A tryptophan, set in a helix among leucine, isoleucine and valine side chains, is the most distinctive residue of the site examined on this target, a UspA domain-containing protein.

The target sequence was: MRKNYLVIIDESDELKNAIYFAAKRSAVNNADLIMLYVVRPAVNTEWASVGNLIEQEETSEGKKISRLWSAVVEEKFKIKPKIIIKMGDKVDEIIKFLKEDKTIRSLVLASSIENDNPGPIIKSLSKKMNDLPVPLVIIPGLISEKELDNLI

The starting design, a helical minibinder of 72 residues, was: SLEGMSKAELQKELASLILKYGLGKVAKKAAEVFKKKVKRLGEPPPKTIAQVIKRFEDLDAKELREIIKKVQ

Backbone model:
Amino acid sequence: MRKNYLVIIDESDELKNAIYFAAKRSAVNNADLIMLYVVRPAVNTEWASVGNLIEQEETSEGKKISRLWSAVVEEKFKIKPKIIIKMGDKVDEIIKFLKEDKTIRSLVLASSIENDNPGPIIKSLSKKMNDLPVPLVIIPGLISEKELDNLI
Amino acid sequence: SLEGMSKAELQKELASLILKYGLGKVAKKAAEVFKKKVKRLGEPPPKTIAQVIKRFEDLDAKELREIIKKVQ
Repeated sequence: MRKNYLVIIDESDELKNAIYFAAKRSAVNNADLIMLYVVRPAVNTEWASVGNLIEQEETSEGKKISRLWSAVVEEKFKIKPKIIIKMGDKVDEIIKFLKEDKTIRSLVLASSIENDNPGPIIKSLSKKMNDLPVPLVIIPGLISEKELDNLI
Repeated sequence: SLEGMSKAELQKELASLILKYGLGKVAKKAAEVFKKKVKRLGEPPPKTIAQVIKRFEDLDAKELREIIKKVQ
């Protein structure tokens, strides 16, 4: 019933580990990989036309980075991820999407390599665990592909 | 060797490097290649990772080999 994997697209260095795990797991399990990009709303602008342009530019860039990661996954794992673009507060949109898409088995995240700082998404979600409808899979930031292959 | 690889094989190799080293490192090396091309063509250099990624689709086999060599 629930078999699909969700990853959150951003520009972090650790994203590669979450994508590697989720994409390989999805390919092995004949499941879909879903890539969610959350565009931040324009804030602190008195001019709606300026806010619209900022949001359009960020949406365009978010689509491009998501398509790049999708192409990387398709080349390596021969699956075609689904790309979803949302606008809003990142953590709120993640939780909302998890509740709306009943096919999702887990959200895969990667930890930052900074000491005692797993990253803002993991930190925020740890405070809202009772709102999560599925488990989190958190991949260590320093793990190698060889070590990931042993886990999958 | 890279010289014997088709464009499709080079794209596959680049994808493996992105997964191994991360998008940021690969994009930084790609920007160095684009800076050389931009100077020759008079175009402004890319300033963000998204702008560097936008140009990946336009790479020929020679440019792909140059980026792969810089990442390795």

All structures and outcomes below were computed rather than measured, and real binding may differ. Each trial applied one edit to the parent sequence, meaning the best design up to that point, and was ranked against it. Edits always refer to positions in the binder.

In trial 1, F56I was predicted to be tolerated, ranking about level with the starting design. The edit exchanged an aromatic ring in the binder's third helix for a smaller, branched aliphatic side chain. Neither design could be placed reliably on the target, so there were no contacts to compare, and the parent sequence stayed as it was.

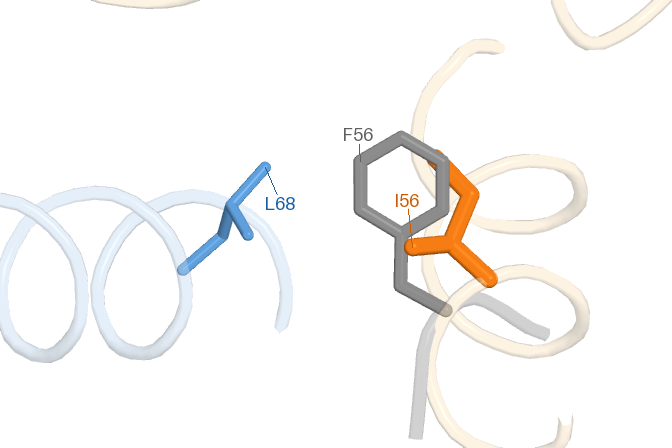
F56I near target Leu68, with the old side chain in gray, the new one in orange and target residues in blue, as in all close-ups. The close-ups each come from a single predicted structure, whose polar contacts are dashed; the description keeps to bonds found in a majority of the models.

Trial 2 made F56L at the same position and was predicted to impair binding. Leucine, like isoleucine, is hydrophobic and lacks the ring, and with the binding mode still uncertain, no contact explained why the two fared differently. Phe56 was retained.

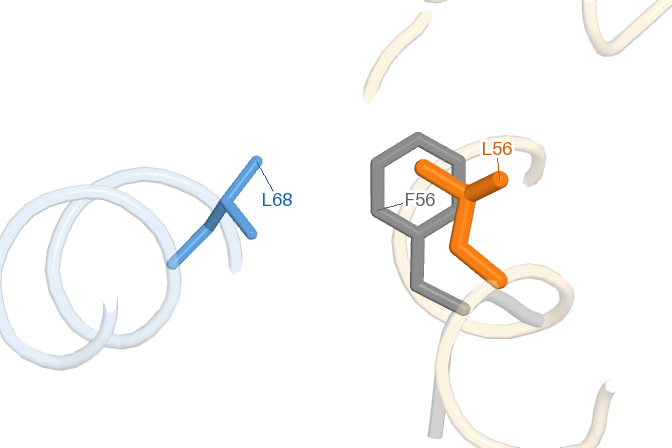
F56L, shown with target Leu68.

A15G, in trial 3, was expected to hurt. It removed a methyl group from the binder's first helix, and neither version had a dependable position on the target. Glycine generally favors helices less than alanine does, so a less stable helix or the loss of nonpolar surface may have been responsible. The edit was dropped.

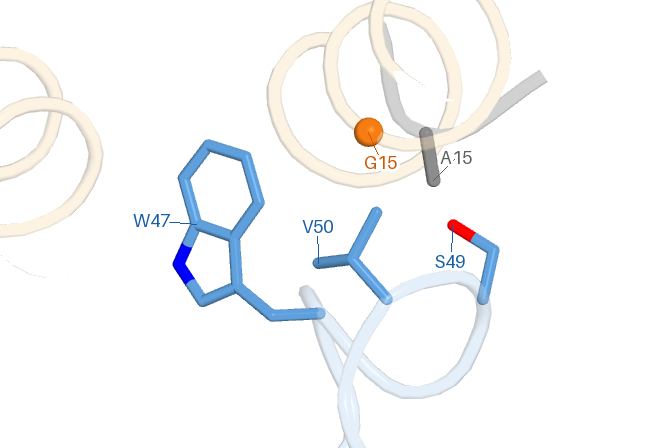
A15G, with the old binder laid onto the new pose and target Trp47, Ser49 and Val50 drawn.

In trial 4, K54D was predicted to improve binding greatly. Reversing this charge in the third helix turned an uncertain complex into a well-defined one, in which binder Asp54 lay against target Lys64 and formed a salt bridge with it. By inference, the original lysine would have faced a like charge there, so the edit may have both relieved a repulsion and added an attraction. This variant became the parent sequence.

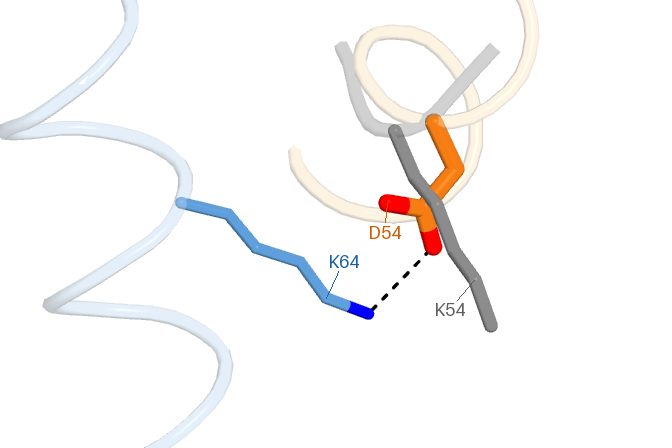
K54D, shown with target Lys64.

Trial 5 introduced L23V, which was predicted to be harmful. In the binder's second helix, Leu23 had rested against target Leu68 and Trp69. Valine kept both contacts and added one with target Glu11, while binder Leu19 reached target Phe77, so no lost contact accounted for the result. The shorter, beta-branched side chain may have fitted the hydrophobic surface less closely or suited the helix less well. Leu23 was kept.

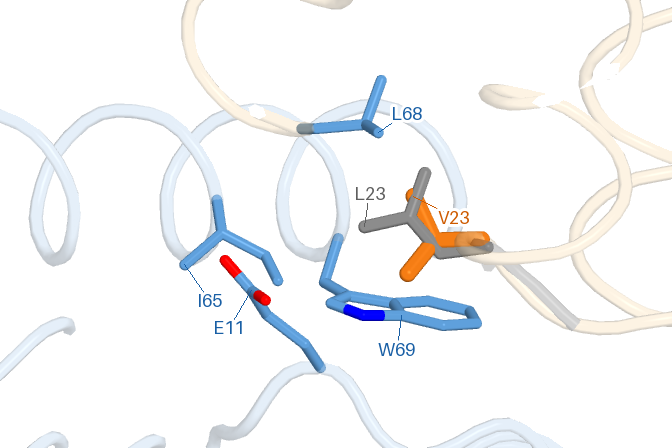
L23V, shown with target Glu11, Ile65, Leu68 and Trp69.

L23P, in trial 6, was predicted to be severely damaging. Where leucine had met target Leu68 and Trp69, the proline variant could no longer be docked with any certainty. Proline lacks leucine's reach, has no amide hydrogen and restricts the backbone, any of which could have unsettled this end of the second helix. The parent sequence was unchanged.

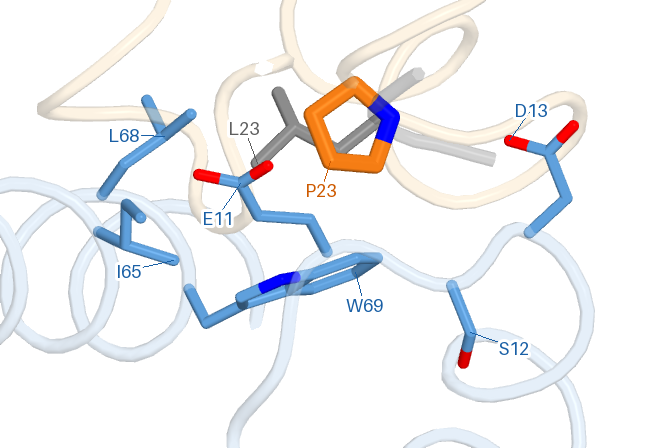
L23P laid onto the earlier design's pose, with target Glu11, Ser12, Asp13, Ile65, Leu68 and Trp69.

In trial 7, L19G was expected to hurt badly. Leu19, in the binder's first helix, had made contact with target Val72 and Lys76, whose long aliphatic stem can also serve as a hydrophobic surface. With glycine, the complex lost its defined arrangement. Removing the whole side chain probably left a gap at the interface and may also have loosened the helix, and the edit was not carried forward.

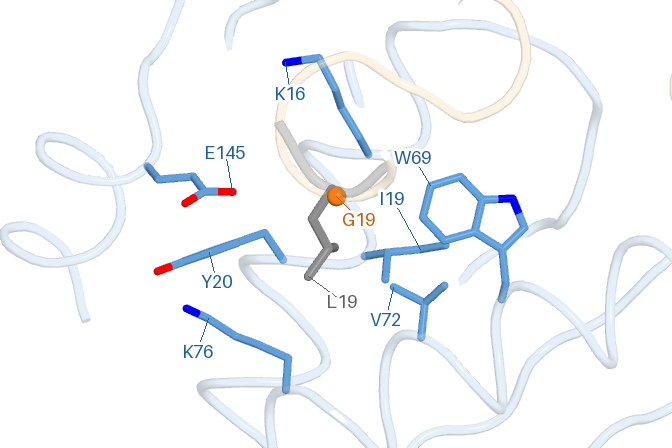
L19G laid onto the earlier design's pose, with target Lys16, Ile19, Tyr20, Trp69, Val72, Lys76 and Glu145.

Trial 8 tested I18M, and it was predicted to impair binding sharply. Binder Ile18, in the first helix, had been seated against target Trp69 and Val72, whereas the methionine variant had no reliable placement. Both residues are hydrophobic and similar in size, which suggested that shape mattered here, with compact, branched isoleucine fitting where a flexible, linear chain did not. Ile18 stayed.

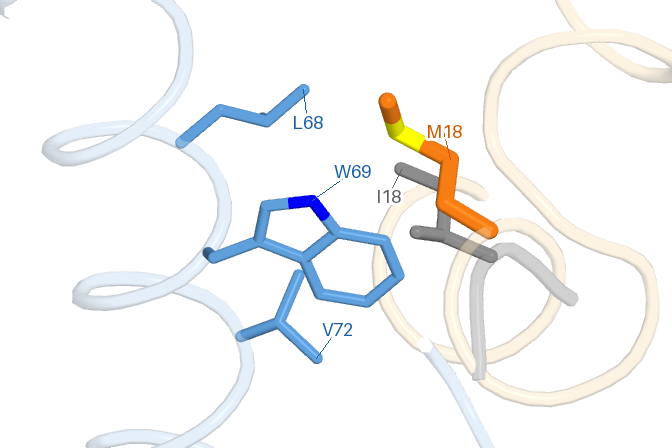
I18M, shown with target Leu68, Trp69 and Val72.

G24K, in trial 9, was predicted to be advantageous. This position near the start of the second helix made a backbone hydrogen bond to target Asp13 both before and after the edit, and neighboring binder Leu23 now made one as well. The lysine formed no salt bridge. Replacing glycine may instead have steadied the helical turn facing Asp13, with the positive charge perhaps suiting the acidic surroundings. G24K joined K54D in the parent sequence.

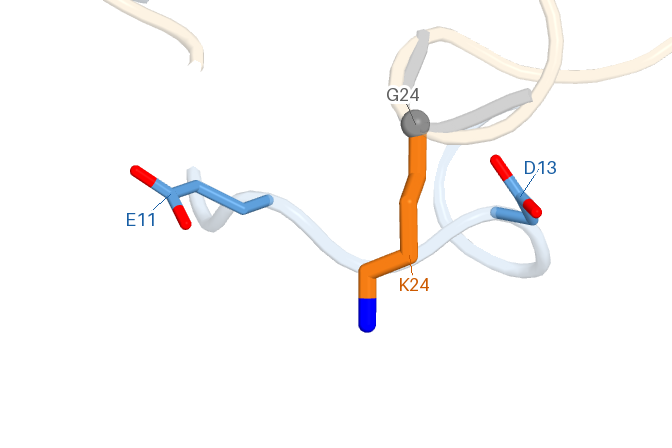
G24K, shown with target Glu11 and Asp13.

In trial 10, K69R was predicted to be harmless, with no clear gain. Neither lysine nor arginine at this position in the binder's fourth helix touched the target consistently. Elsewhere, binder Lys25 came against target Asp13 and binder Ala15 lost contact with target Val72. A neutral result was reasonable for an exchange that preserved charge outside the interface, and the edit was not adopted.

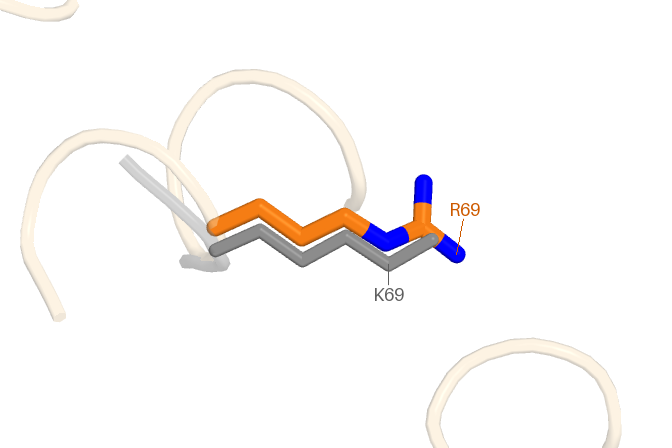
K69R, with no target residue close enough to be drawn.

Trial 11 brought in G22L, which was predicted to be very harmful. Binder Gly22, in the loop between the first two helices, had only grazed target Asp13 and Lys16, yet with leucine the binding mode became uncertain. There may have been no room for a bulky side chain, or the turn may have required backbone angles that glycine adopts most easily. The parent sequence kept its glycine.

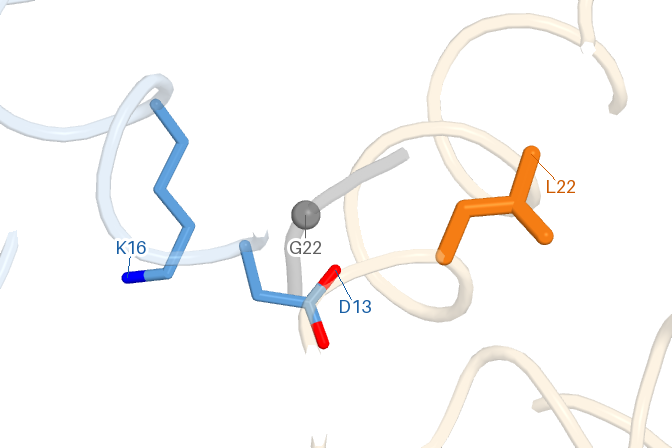
G22L laid onto the earlier design's pose, with target Asp13 and Lys16.

D54G, in trial 12, was predicted to impair binding. The packing and salt bridge between binder Asp54 and target Lys64 disappeared, and glycine made no lasting contact in their place. A new hydrogen bond from binder Thr48 to target Glu61 apparently did not compensate. The result suggested that, in this parent sequence, aspartate offered more than the mere absence of lysine. Asp54 was retained.

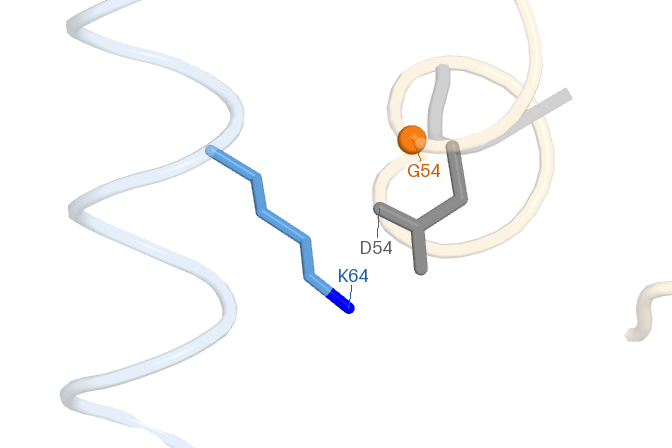
D54G, shown with target Lys64.

In trial 13, A15L was expected to help. Alanine in the binder's first helix had touched target Val72, and leucine extended that contact to target Ala71. Binder Leu19 also gained contacts with target Tyr20 and Phe77, although binder Leu23 drew away from target Leu68. The larger side chain probably covered more of the target's nonpolar helical face, a reading consistent with the poorer result for glycine at this position. A15L was added to the parent sequence.

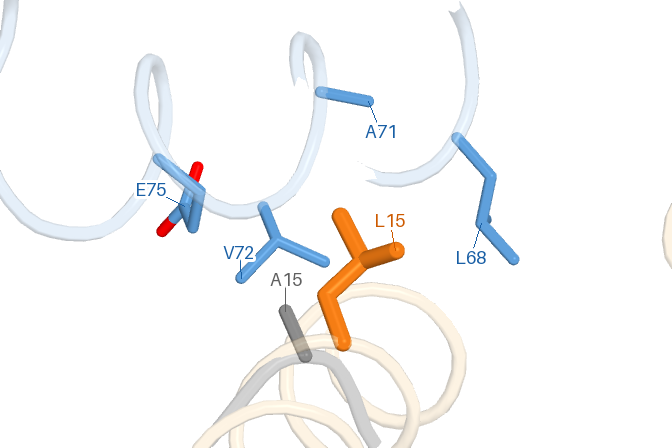
A15L, shown with target Leu68, Ala71, Val72 and Glu75.

Trial 14 made K24R, which was predicted to be tolerated but no better. Arginine preserved the backbone hydrogen bond to target Asp13 and added a salt bridge with target Glu11. That the extra pairing brought no clear benefit fitted the idea that this position acted mainly through the backbone, and salt bridges exposed to water often contribute little. Lys24 remained.

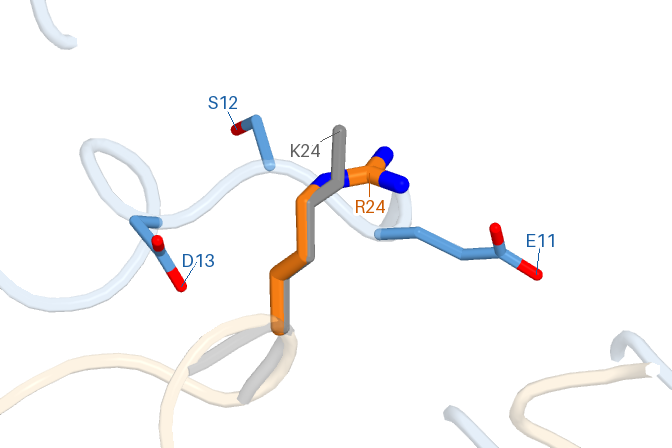
K24R, shown with target Glu11, Ser12 and Asp13.

Trial 15 repeated D54G, now on the parent sequence containing Leu15, and this time it was predicted to be harmless. The salt bridge to target Lys64 was again lost, with glycine only brushing that residue. Better packing along the first helix may have made the complex less dependent on the charge pair than it had been in trial 12. With no improvement, Asp54 stayed in place.

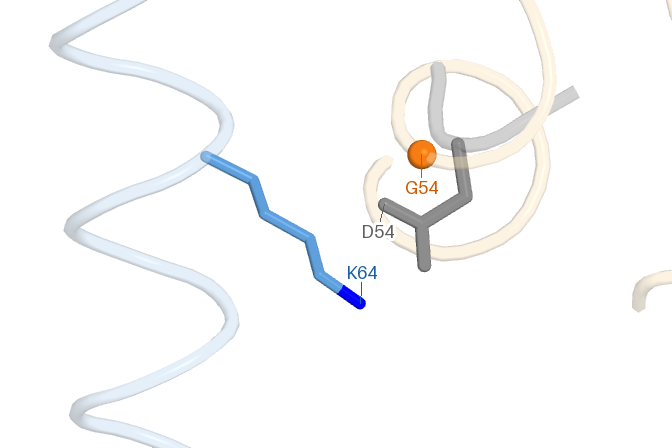
D54G in trial 15, shown with target Lys64.

K20Q, in trial 16, was expected neither to help nor to hurt. Late in the binder's first helix, lysine and glutamine made the same backbone hydrogen bond to target Lys16. The interaction appeared not to depend on the charge of the binder's side chain, and the parent sequence was left unchanged.

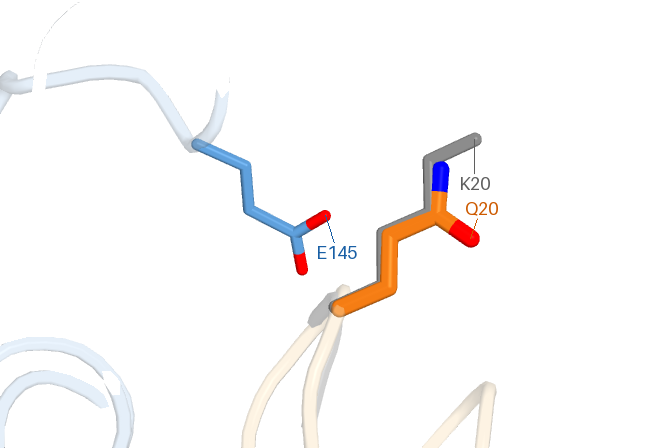
K20Q, shown with target Glu145.

The best design overall was that of trial 13, carrying A15L+G24K+K54D. It was predicted to bind far better than the starting design, and its interface was modelled with confidence.

Its sequence was: SLEGMSKAELQKELLSLILKYGLKKVAKKAAEVFKKKVKRLGEPPPKTIAQVIDRFEDLDAKELREIIKKVQ

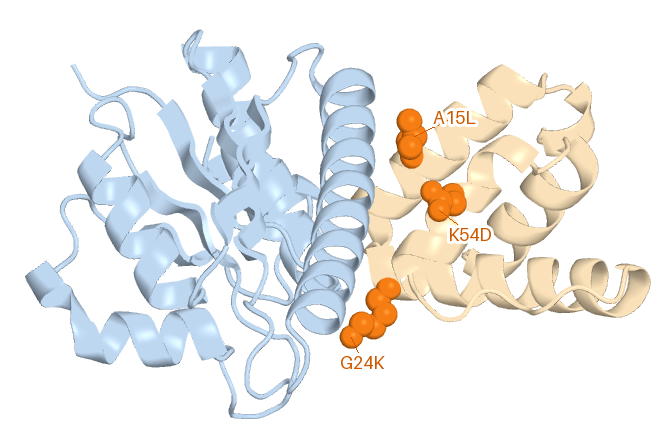
The whole final complex, with the target in pale blue, the binder in pale orange and the side chains that differ from the start as orange spheres.

Taken together, the predictions favored a binder that covered the target's hydrophobic surface around Leu68, Trp69 and Val72 with closely fitting aliphatic side chains. Binder Ile18 met all of these, Leu23 lay against target Trp69, Leu15 covered target Ala71 and Val72, and Leu19 reached target Tyr20, Val72, Lys76 and Phe77. Leucine was preferred at positions 15, 19 and 23, and isoleucine at 18. From the third helix, binder Ile53 and Phe56 also met target Leu68, although Ile53 was never varied and Phe56 only before the complex was well defined.

Around this core, the predictions favored glycine at binder position 22, followed by a helical turn in which residues 23 to 25 made backbone hydrogen bonds to target Asp13, with lysine or arginine serving about equally at 24. Opposite target Lys64, they favored aspartate at position 54, although glycine did about as well once Leu15 was present. The choices to avoid were lysine at 54, a bulky residue such as leucine at 22, glycine at 15, 19 or 24, valine or proline at 23, methionine at 18 and, on less certain structural grounds, leucine at 56.